Scientist: Our target is the bacterial molybdopterin synthase sulfur carrier subunit, a small protein that helps build the molybdenum cofactor. The binder is an antibody Fv, one heavy and one light variable domain. I'll write H: and L: for its chains and number each sequentially from its first residue.
Target sequence: MSRIAARGMITVDVRFFAVLRERAGGERRRVELPGGSTVAALRAHLRERLPELPEGYAVAVGRAYAASEHVLEDGDEVALIPPVSGG
Starting design: VH: EVQLVESGGGLVQPGGSLRLSCAASGFTFTNYYIHWVRQAPGKGLEWVARISSGYGETRYADSVKGRFTISADTSKNTAYLQMNSLRAEDTAVYYCSRSELFFVEGLDVWGQGTLVTVSS VL: DIQMTQSPSSLSASVGDRVTITCRASQDIRDDLAWYQQKPGKAPKLLIYSASRLQSGVPSRFSGSRSGTDFTLTISSLQPEDFATYYCQQYQSSSWTFGQGTKVEIK

Folding the sequences together gives this model.
Amino acid sequence: MSRIAARGMITVDVRFFAVLRERAGGERRRVELPGGSTVAALRAHLRERLPELPEGYAVAVGRAYAASEHVLEDGDEVALIPPVSGG
Amino acid sequence: EVQLVESGGGLVQPGGSLRLSCAASGFTFTNYYIHWVRQAPGKGLEWVARISSGYGETRYADSVKGRFTISADTSKNTAYLQMNSLRAEDTAVYYCSRSELFFVEGLDVWGQGTLVTVSS
Amino acid sequence: DIQMTQSPSSLSASVGDRVTITCRASQDIRDDLAWYQQKPGKAPKLLIYSASRLQSGVPSRFSGSRSGTDFTLTISSLQPEDFATYYCQQYQSSSWTFGQGTKVEIK
Repeated sequence: MSRIAARGMITVDVRFFAVLRERAGGERRRVELPGGSTVAALRAHLRERLPELPEGYAVAVGRAYAASEHVLEDGDEVALIPPVSGG
Repeated sequence: EVQLVESGGGLVQPGGSLRLSCAASGFTFTNYYIHWVRQAPGKGLEWVARISSGYGETRYADSVKGRFTISADTSKNTAYLQMNSLRAEDTAVYYCSRSELFFVEGLDVWGQGTLVTVSS
Repeated sequence: DIQMTQSPSSLSASVGDRVTITCRASQDIRDDLAWYQQKPGKAPKLLIYSASRLQSGVPSRFSGSRSGTDFTLTISSLQPEDFATYYCQQYQSSSWTFGQGTKVEIK
């Protein structure tokens, strides 16, 4: 949320795998976030807008799992992957 | 109920200025972009500008850059379009509209429009 | 800017007809396309977003599809309230652009 100068918005492609697709209304959703947004910020926005998503999904950016503090970049492909076993 | 209400249109001479307002109600203002879209008499729709009301990020069509400024006052749930150096081709009905900031989707709510006439 | 070219500019049709309107983008816009309906003296109304997703409250006779950079709005059985002007609009780039419109008139 922090802004000192006008930051641009970034666009990321969010892919929803398996059961998450149904809850998200499709396999892909395009999202916009302020520059400097983290995976944690993405999760918070998703929770607010898609409250039926389970909280235990993993987040991958590109081909690698990403920590909550990972900073997203414009054009990132972000995958949401449901937990392997019941949680 | 979700509403957008434009005001401030009128008759102005070329080279003049006018400020339009878009009052929003019934939704969380900072979760949306507010857009201005105009339509000249008998013509199609032309996107003009947008603002992320929470972050203040703005974008403009090339036809208005340097002359128009979009702004927002989140305490009043209101967006503004300051139009300077007006020209005859700016004559149009000006609509405000919204799109969700996070999920990039179309313009889902529109106001009724306000007429701006630029004429000698 | 991404140019959106609609065809036809106008068409005449009867109640019950199947109506097809097309829109071509000047470059790839993925599924970032919306369709709007506008009646005289009224604001536009969102019908379709993300190329094929029906906006809440819009009748199911409206549908949208994409093939590459070509997009189609279809009205499966035209109703009296569907006589209007239809616009496509891309929201892929930072500068949003509309097609020039297609007027659907009573034959």
How does this design sit on the target?

Colleague: Mostly through the third heavy-chain loop, CDR-H3. H:Phe102 and H:Phe103 lie against the target's Val31, Leu46 and Arg49, and H:Phe102 also reaches Leu33, Leu42 and His45. Around them are charges: H:Glu100 pairs with the target's Arg49, H:Glu105 with Arg29, H:Arg50 with Glu32, L:Arg30 with Asp13 and L:Asp32 with Arg30. H:Tyr55 covers Met9 and Pro34. The structures and the shifts in binding we discuss are all a computational model's output; none has been observed in an experiment.

Scientist: Take H:F103G first. It removes the whole aromatic side chain from the middle of CDR-H3. What happens?

Colleague: Predicted binding is much weaker, so Phe103 stays. That ring touches the target's Arg29, Val31, Leu46, Arg49 and Leu50. With glycine, the model gives no pose it trusts, so there are no new contacts to read. The likely reason is the lost contact surface, since glycine has no side chain to replace it.

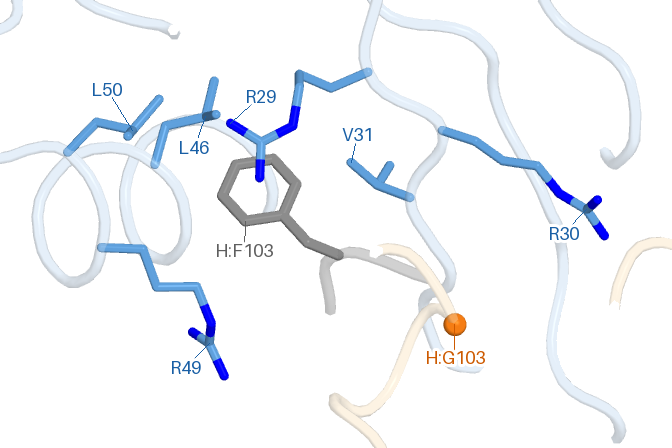
H:F103G laid onto the earlier design's pose, with the old side chain in gray, the new residue in orange and target residues including Arg29, Val31, Arg49 and Leu50 in blue. Each close-up shows one of several predicted models, with close polar atoms joined by dashes; the text goes by what most predictions agree on, which may be fewer bonds.

Scientist: Next is H:Y55W, in CDR-H2. It trades one aromatic for a larger one against Met9 and Pro34.

Colleague: It scores level with the starting design, which remains the best design so far. Trp55 keeps Met9 and Pro34 and adds the target's His45. Elsewhere, H:Val104 loses a backbone hydrogen bond to Arg30, and L:Gln92 loses its hydrogen bond to the same residue. Perhaps the gain and the losses roughly cancel.

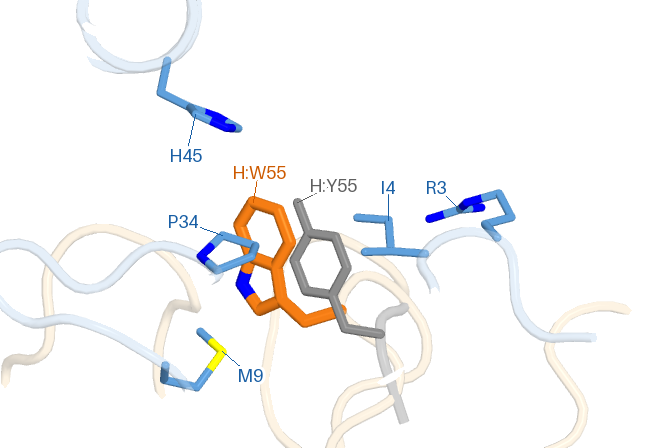
H:Y55W beside the target's Met9, Pro34 and His45, with Arg3 and Ile4 also drawn.

Scientist: On the light chain, L:R30N in CDR-L1 swaps a long positive side chain for a short neutral one. Arg30 pairs with the target's Asp13 but also sits near the target's own Arg30.

Colleague: No real change is expected, and the swap is not kept. Asn30 gives up the salt bridge to Asp13 and only grazes Arg28. It also removes a positive charge from beside a positive residue, and L:Asp32 picks up a salt bridge with Arg28. Those effects may offset the lost pair.

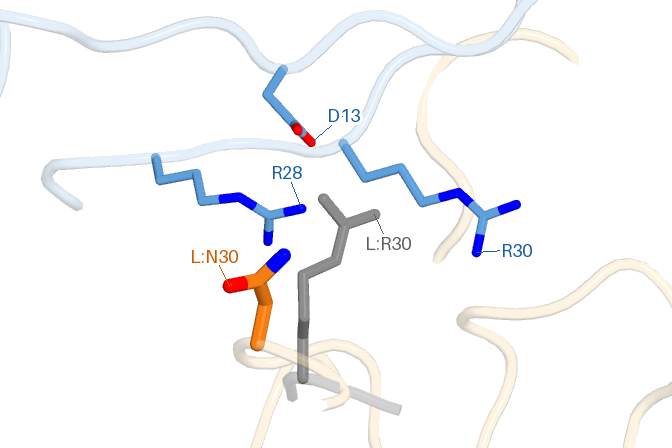
L:R30N near the target's Asp13, Arg28 and Arg30.

Scientist: What about H:G54Y? Gly54 is in CDR-H2, next to Tyr55, and has no steady contact with the target.

Colleague: This design scores above the starting one, so it becomes the best design so far, and Tyr54 is carried forward. Yet Tyr54 makes no steady target contact either. The one change listed is on the light chain, where the side chain of L:Arg53 now hydrogen-bonds to the backbone of the target's Arg28. The contacts don't explain why a tyrosine at 54 helps.

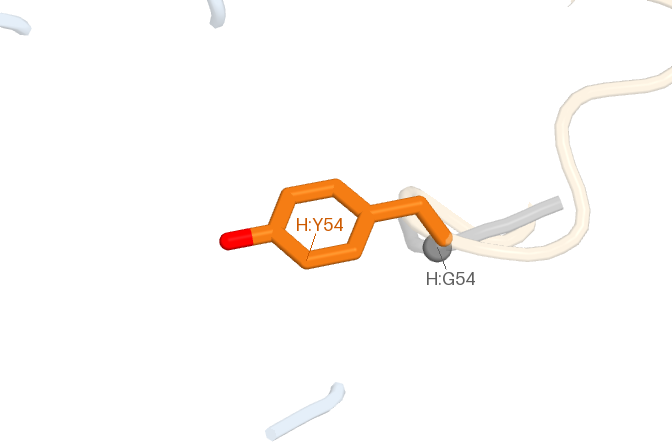
H:G54Y, with no target residue close enough to be drawn.

Scientist: Building on that, consider H:E100H/L:R30Y. Both replace a charged residue that has an opposite charge across the interface: Arg49 for H:Glu100, Asp13 for L:Arg30.

Colleague: The pair is predicted to bind much worse, and neither swap is kept. The model has no trustworthy pose for it. Losing two salt bridges at once is a plausible cause. Asparagine at L:30 was roughly neutral, which points some suspicion at His100, but tyrosine is a different side chain and the two swaps are never separated.

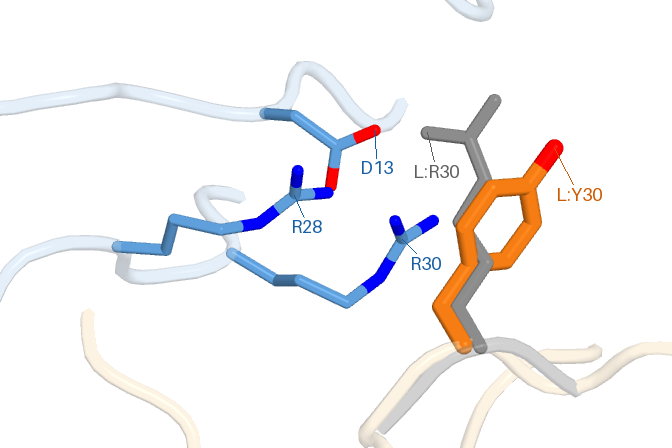
L:R30Y laid onto the earlier design's pose, near the target's Asp13, Arg28 and Arg30.

Scientist: Now H:F102Y/H:E105N, both in CDR-H3. One adds a hydroxyl to the ring at 102; the other removes the negative charge facing Arg29.

Colleague: Predicted binding is about the same, so the best design so far is unchanged. Tyr102 keeps the backbone hydrogen bond to the target's Glu32, but its side-chain packing shrinks to His45. Asn105 has only faint contact with Arg29 and Arg49. In partial return, H:Phe103 reaches His45 and the backbone of L:Tyr91 hydrogen-bonds to Arg30. Those gains may make up for the losses, though the pair can't tell us what each swap does alone.

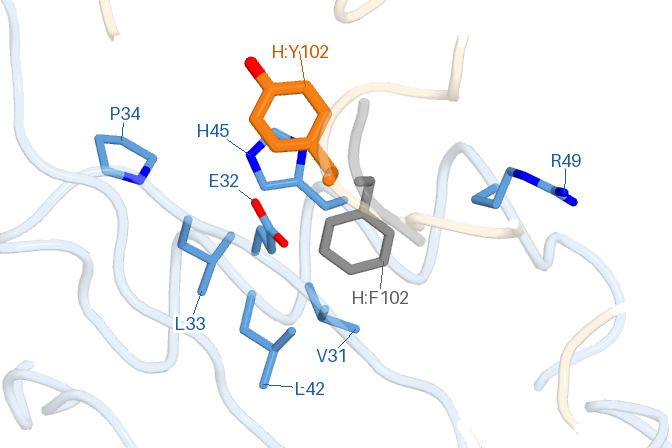
H:F102Y among target residues including Val31, Leu33, Leu42, His45 and Arg49.

Scientist: And H:R59N/H:F102M? Arg59, in CDR-H2, pairs with the target's Glu32, while methionine is greasy but not aromatic.

Colleague: Much weaker predicted binding, so both originals stay. No reliable pose comes out, and the new contacts are unknown. The design gives up a charge pair and an aromatic ring together, and either could matter.

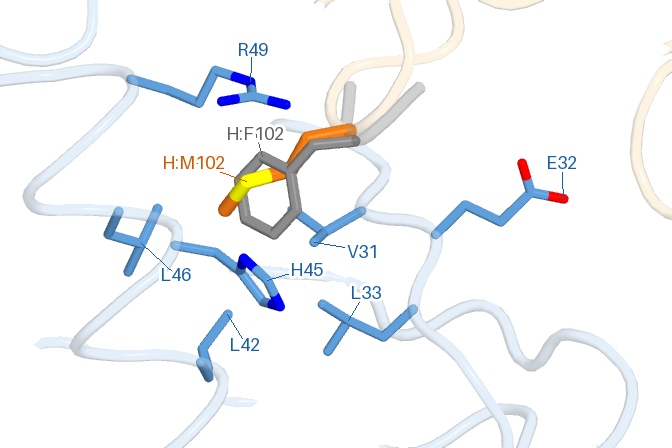
H:F102M near target residues including Val31, Leu33, Leu42, His45 and Arg49.

Scientist: Methionine at 102 again, with a different partner: H:F102M/L:Q92M. L:Gln92 is in CDR-L3 and hydrogen-bonds to the target's Arg30.

Colleague: This one also scores far below the best design so far, which stands. Here the pose is readable. Met102 keeps the backbone bond to Glu32 and touches Val31, His45, Leu46 and Arg49, but loses Leu33 and Leu42. Met92 has no steady contact, and a greasy side chain can't replace glutamine's hydrogen bond. Met102 is common to both failing pairs, which makes it a suspect, not a proven cause.

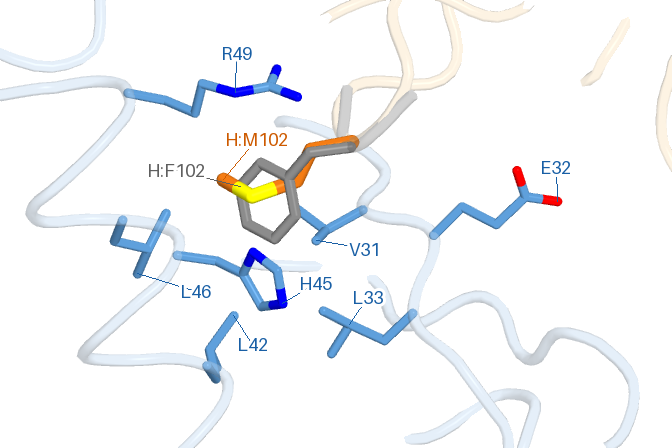
H:F102M, from the design that also carries L:Q92M, near target residues including Leu33, Leu42, His45 and Leu46.

Scientist: Then H:R50H/H:F103S. Arg50 pairs with Glu32 from CDR-H2, and serine is small and polar.

Colleague: It is expected to hurt badly, and the best design so far keeps Arg50 and Phe103. Again there is no dependable pose. Serine, like glycine, is far too small to cover what Phe103 covers, so it may be the main problem, but His50 could contribute.

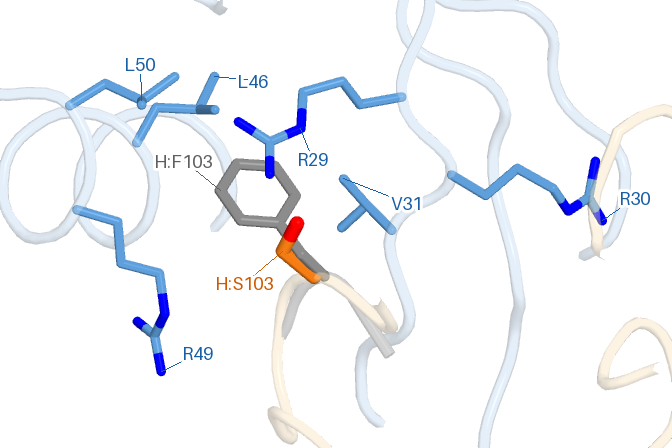
H:F103S laid onto the earlier design's pose, near target residues including Arg29, Val31, Leu46 and Leu50.

Scientist: H:F102W on its own keeps an aromatic at 102 but makes it bigger.

Colleague: Predicted binding is much weaker, and Phe102 stays. Trp102 retains the backbone bond to Glu32 and touches Leu33, His45 and Arg49, but loses Val31, Leu42 and Leu46. The bond from L:Arg53 to the Arg28 backbone goes too. The larger ring system probably fits this greasy site poorly.

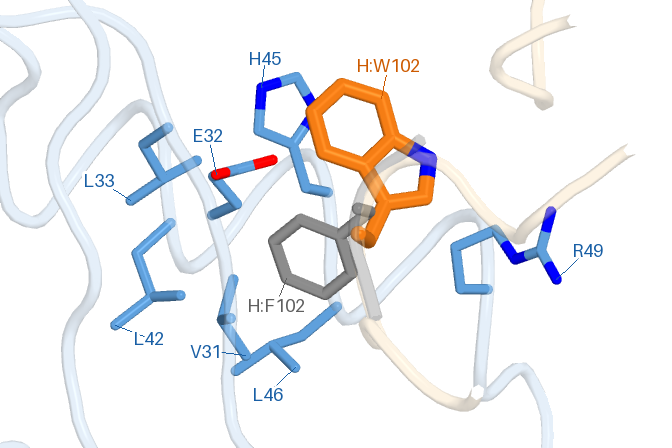
H:F102W near target residues including Val31, Leu33, Leu42, His45 and Leu46.

Scientist: What if both neighbours become tryptophan, H:F102W/H:F103W?

Colleague: That is also predicted to bind much worse, so neither is adopted. Trp103 keeps every contact Phe103 had. Trp102 gains a hydrogen bond to His45 but packs only on His45 and Arg49. Since F102W is harmful alone, it could account for the result; what Trp103 would do by itself stays open.

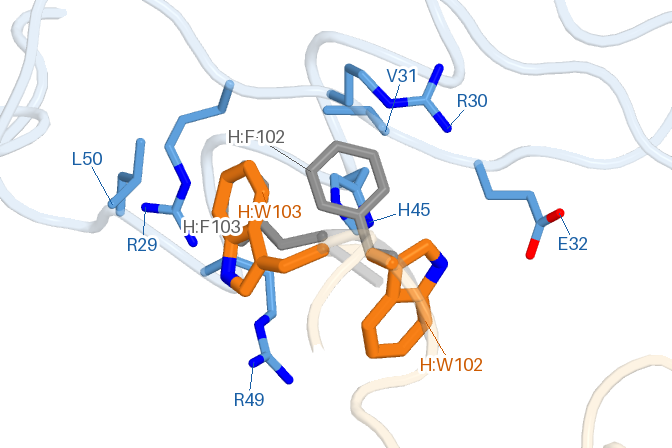
H:F102W/H:F103W near target residues including Arg29, Val31, His45, Arg49 and Leu50.

Scientist: H:F103G was judged against the starting design. How does it fare now that Tyr54 is present?

Colleague: Far below the best design so far, just as before, and Phe103 remains. The same five target contacts are at stake, and the model again offers no pose worth trusting. Tyr54 evidently doesn't compensate for the missing ring.

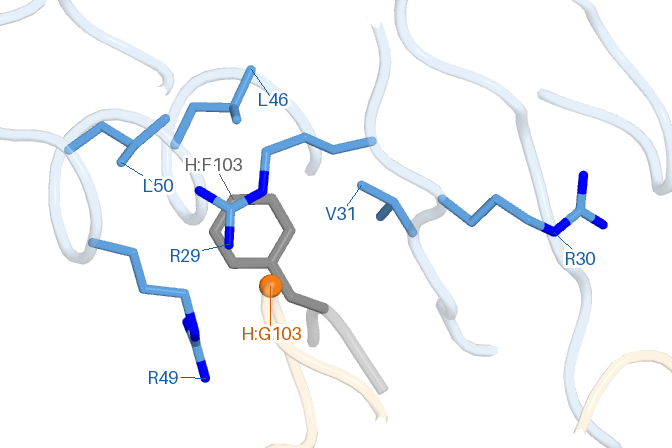
H:F103G laid onto the pose of the design with Tyr54, near target residues including Arg29, Val31, Leu46 and Arg49.

Scientist: Next, H:E100D/H:V104K. The first shortens an acid but keeps its charge; the second puts a long positive side chain where valine rests on Glu32.

Colleague: Predicted binding is stronger, and this pair becomes the best design so far, with Tyr54 still in place. Asp100 keeps the salt bridge to Arg49. Lys104 hydrogen-bonds to the target's Thr11, lies against Arg30 and has a backbone bond to it. There are costs: H:Arg50 loses its salt bridge with Glu32, and H:Phe103 loses Leu46. The new polar contact at 104 may help, but the two swaps aren't separated.

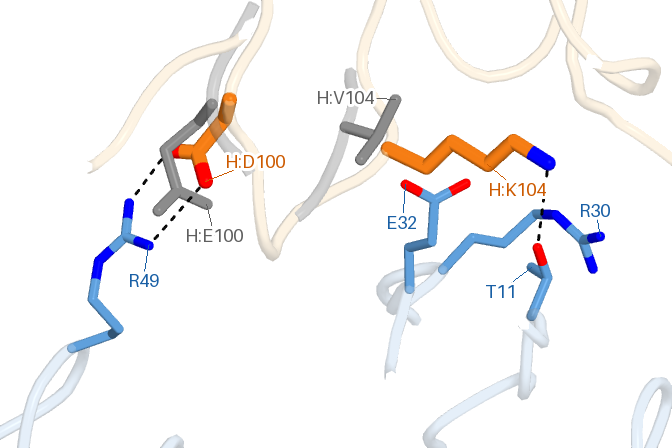
H:E100D/H:V104K near the target's Thr11, Arg30, Glu32 and Arg49.

Scientist: From there, L:Q92D places a negative charge near the target's Arg30.

Colleague: It scores on a par with the best design so far, and Gln92 stays. Opposite charges might be expected to attract, but Asp92 makes only slight contact with Arg30, as Gln92 does here. L:Arg30 gains a salt bridge with Asp74, and L:Asp32 loses its packing on Arg30. Little changes at 92 itself, which fits a flat result.

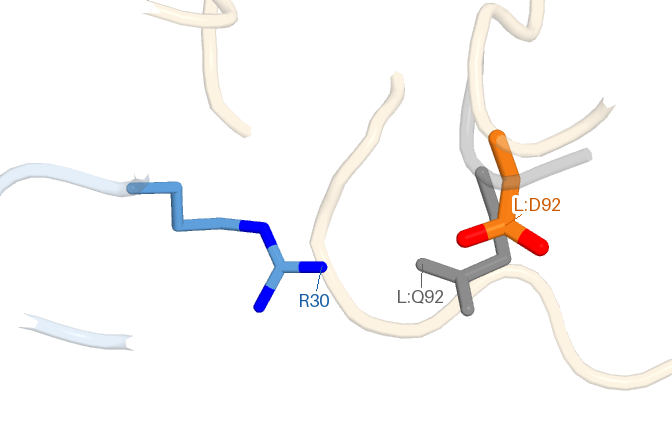
L:Q92D near the target's Arg30.

Scientist: And H:F102R, a long positive side chain in place of the ring?

Colleague: Predicted to bind much worse, so Phe102 holds its place. Arg102 keeps the backbone bond to Glu32 and adds a hydrogen bond to His45, but packs on His45 alone. A charged group is likely a poor substitute among Val31, Leu33, Leu42 and Leu46, and the target's Arg49 is positive too.

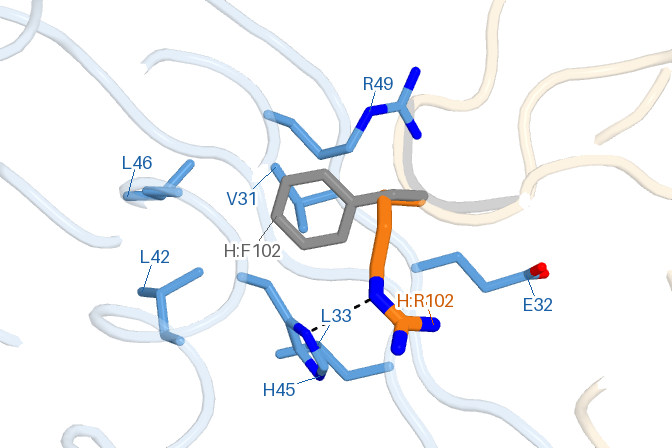
H:F102R near target residues including Val31, Leu33, Leu42, Leu46 and Arg49.

Scientist: Consider H:D100P/L:D32Q. Each swap removes an acid that pairs with an arginine: Arg49 for H:Asp100, Arg30 for L:Asp32.

Colleague: Predicted binding is far weaker, and both acids stay. Pro100 has no steady contact, while Gln32 still lies on Arg30 without the salt bridge. H:Arg50 regains its pair with Glu32, but that doesn't rescue the design. Losing two charge pairs is the likely reason, with the share of each unknown.

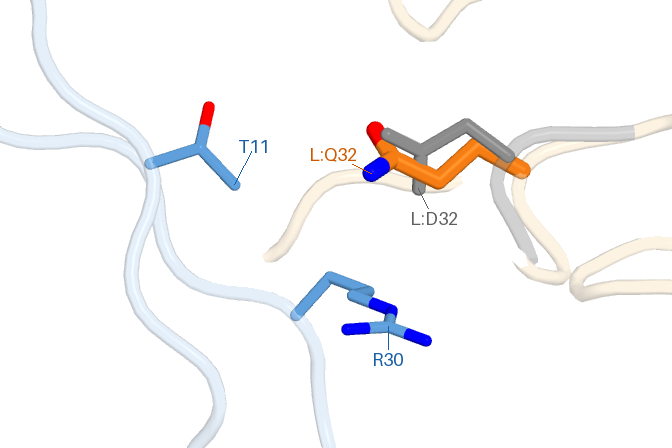
L:D32Q near the target's Thr11 and Arg30.

Scientist: So which design comes out on top?

Colleague: The one carrying H:G54Y, H:E100D and H:V104K. It is predicted to bind far better than the starting design, and the model is confident in its interface.
Best design: VH: EVQLVESGGGLVQPGGSLRLSCAASGFTFTNYYIHWVRQAPGKGLEWVARISSYYGETRYADSVKGRFTISADTSKNTAYLQMNSLRAEDTAVYYCSRSDLFFKEGLDVWGQGTLVTVSS VL: DIQMTQSPSSLSASVGDRVTITCRASQDIRDDLAWYQQKPGKAPKLLIYSASRLQSGVPSRFSGSRSGTDFTLTISSLQPEDFATYYCQQYQSSSWTFGQGTKVEIK

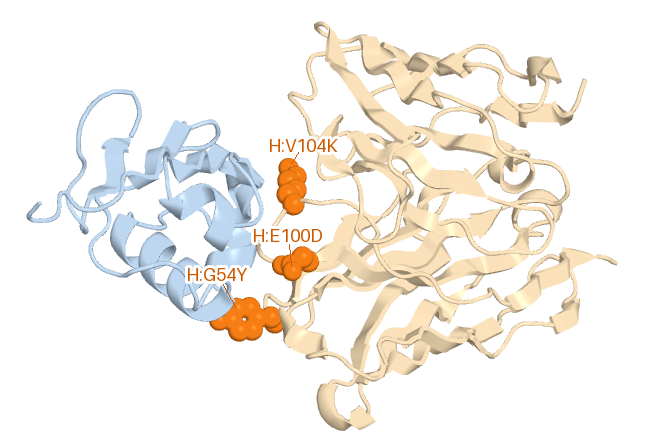
The whole complex, with the target in pale blue, the binder in pale orange and the side chains that differ from the start as orange spheres.

Scientist: What does this target want from a binder, then?

Colleague: The predictions favor an aromatic core in CDR-H3 with charges matched around it. At H:102, keep phenylalanine against the target's Val31, Leu33, Leu42, His45 and Leu46. Tryptophan and arginine each hurt alone, and methionine appears only in failing pairs. Tyrosine holds level alongside E105N, so it may be tolerated. In every readable pose the backbone bond to Glu32 survives, so that bond alone isn't enough.

At H:103, keep a large aromatic. Glycine fails in two backgrounds, serine fails in a pair, and tryptophan is untested alone.

At H:100, favor an acid facing Arg49; histidine and proline both sit in failing pairs. Lysine at H:104 is promising, but its gain is shared with Asp100. Keeping L:Asp32 opposite Arg30 also looks prudent, though its loss was tested only alongside Pro100.

Other positions seem more forgiving: tyrosine or tryptophan at H:55, arginine or asparagine at L:30, glutamine or aspartate at L:92. Tyrosine at H:54 is favored, for reasons the contacts don't show. Above all, avoid shrinking the ring at 103, putting bulk or charge at 102, or giving up several charge pairs at once.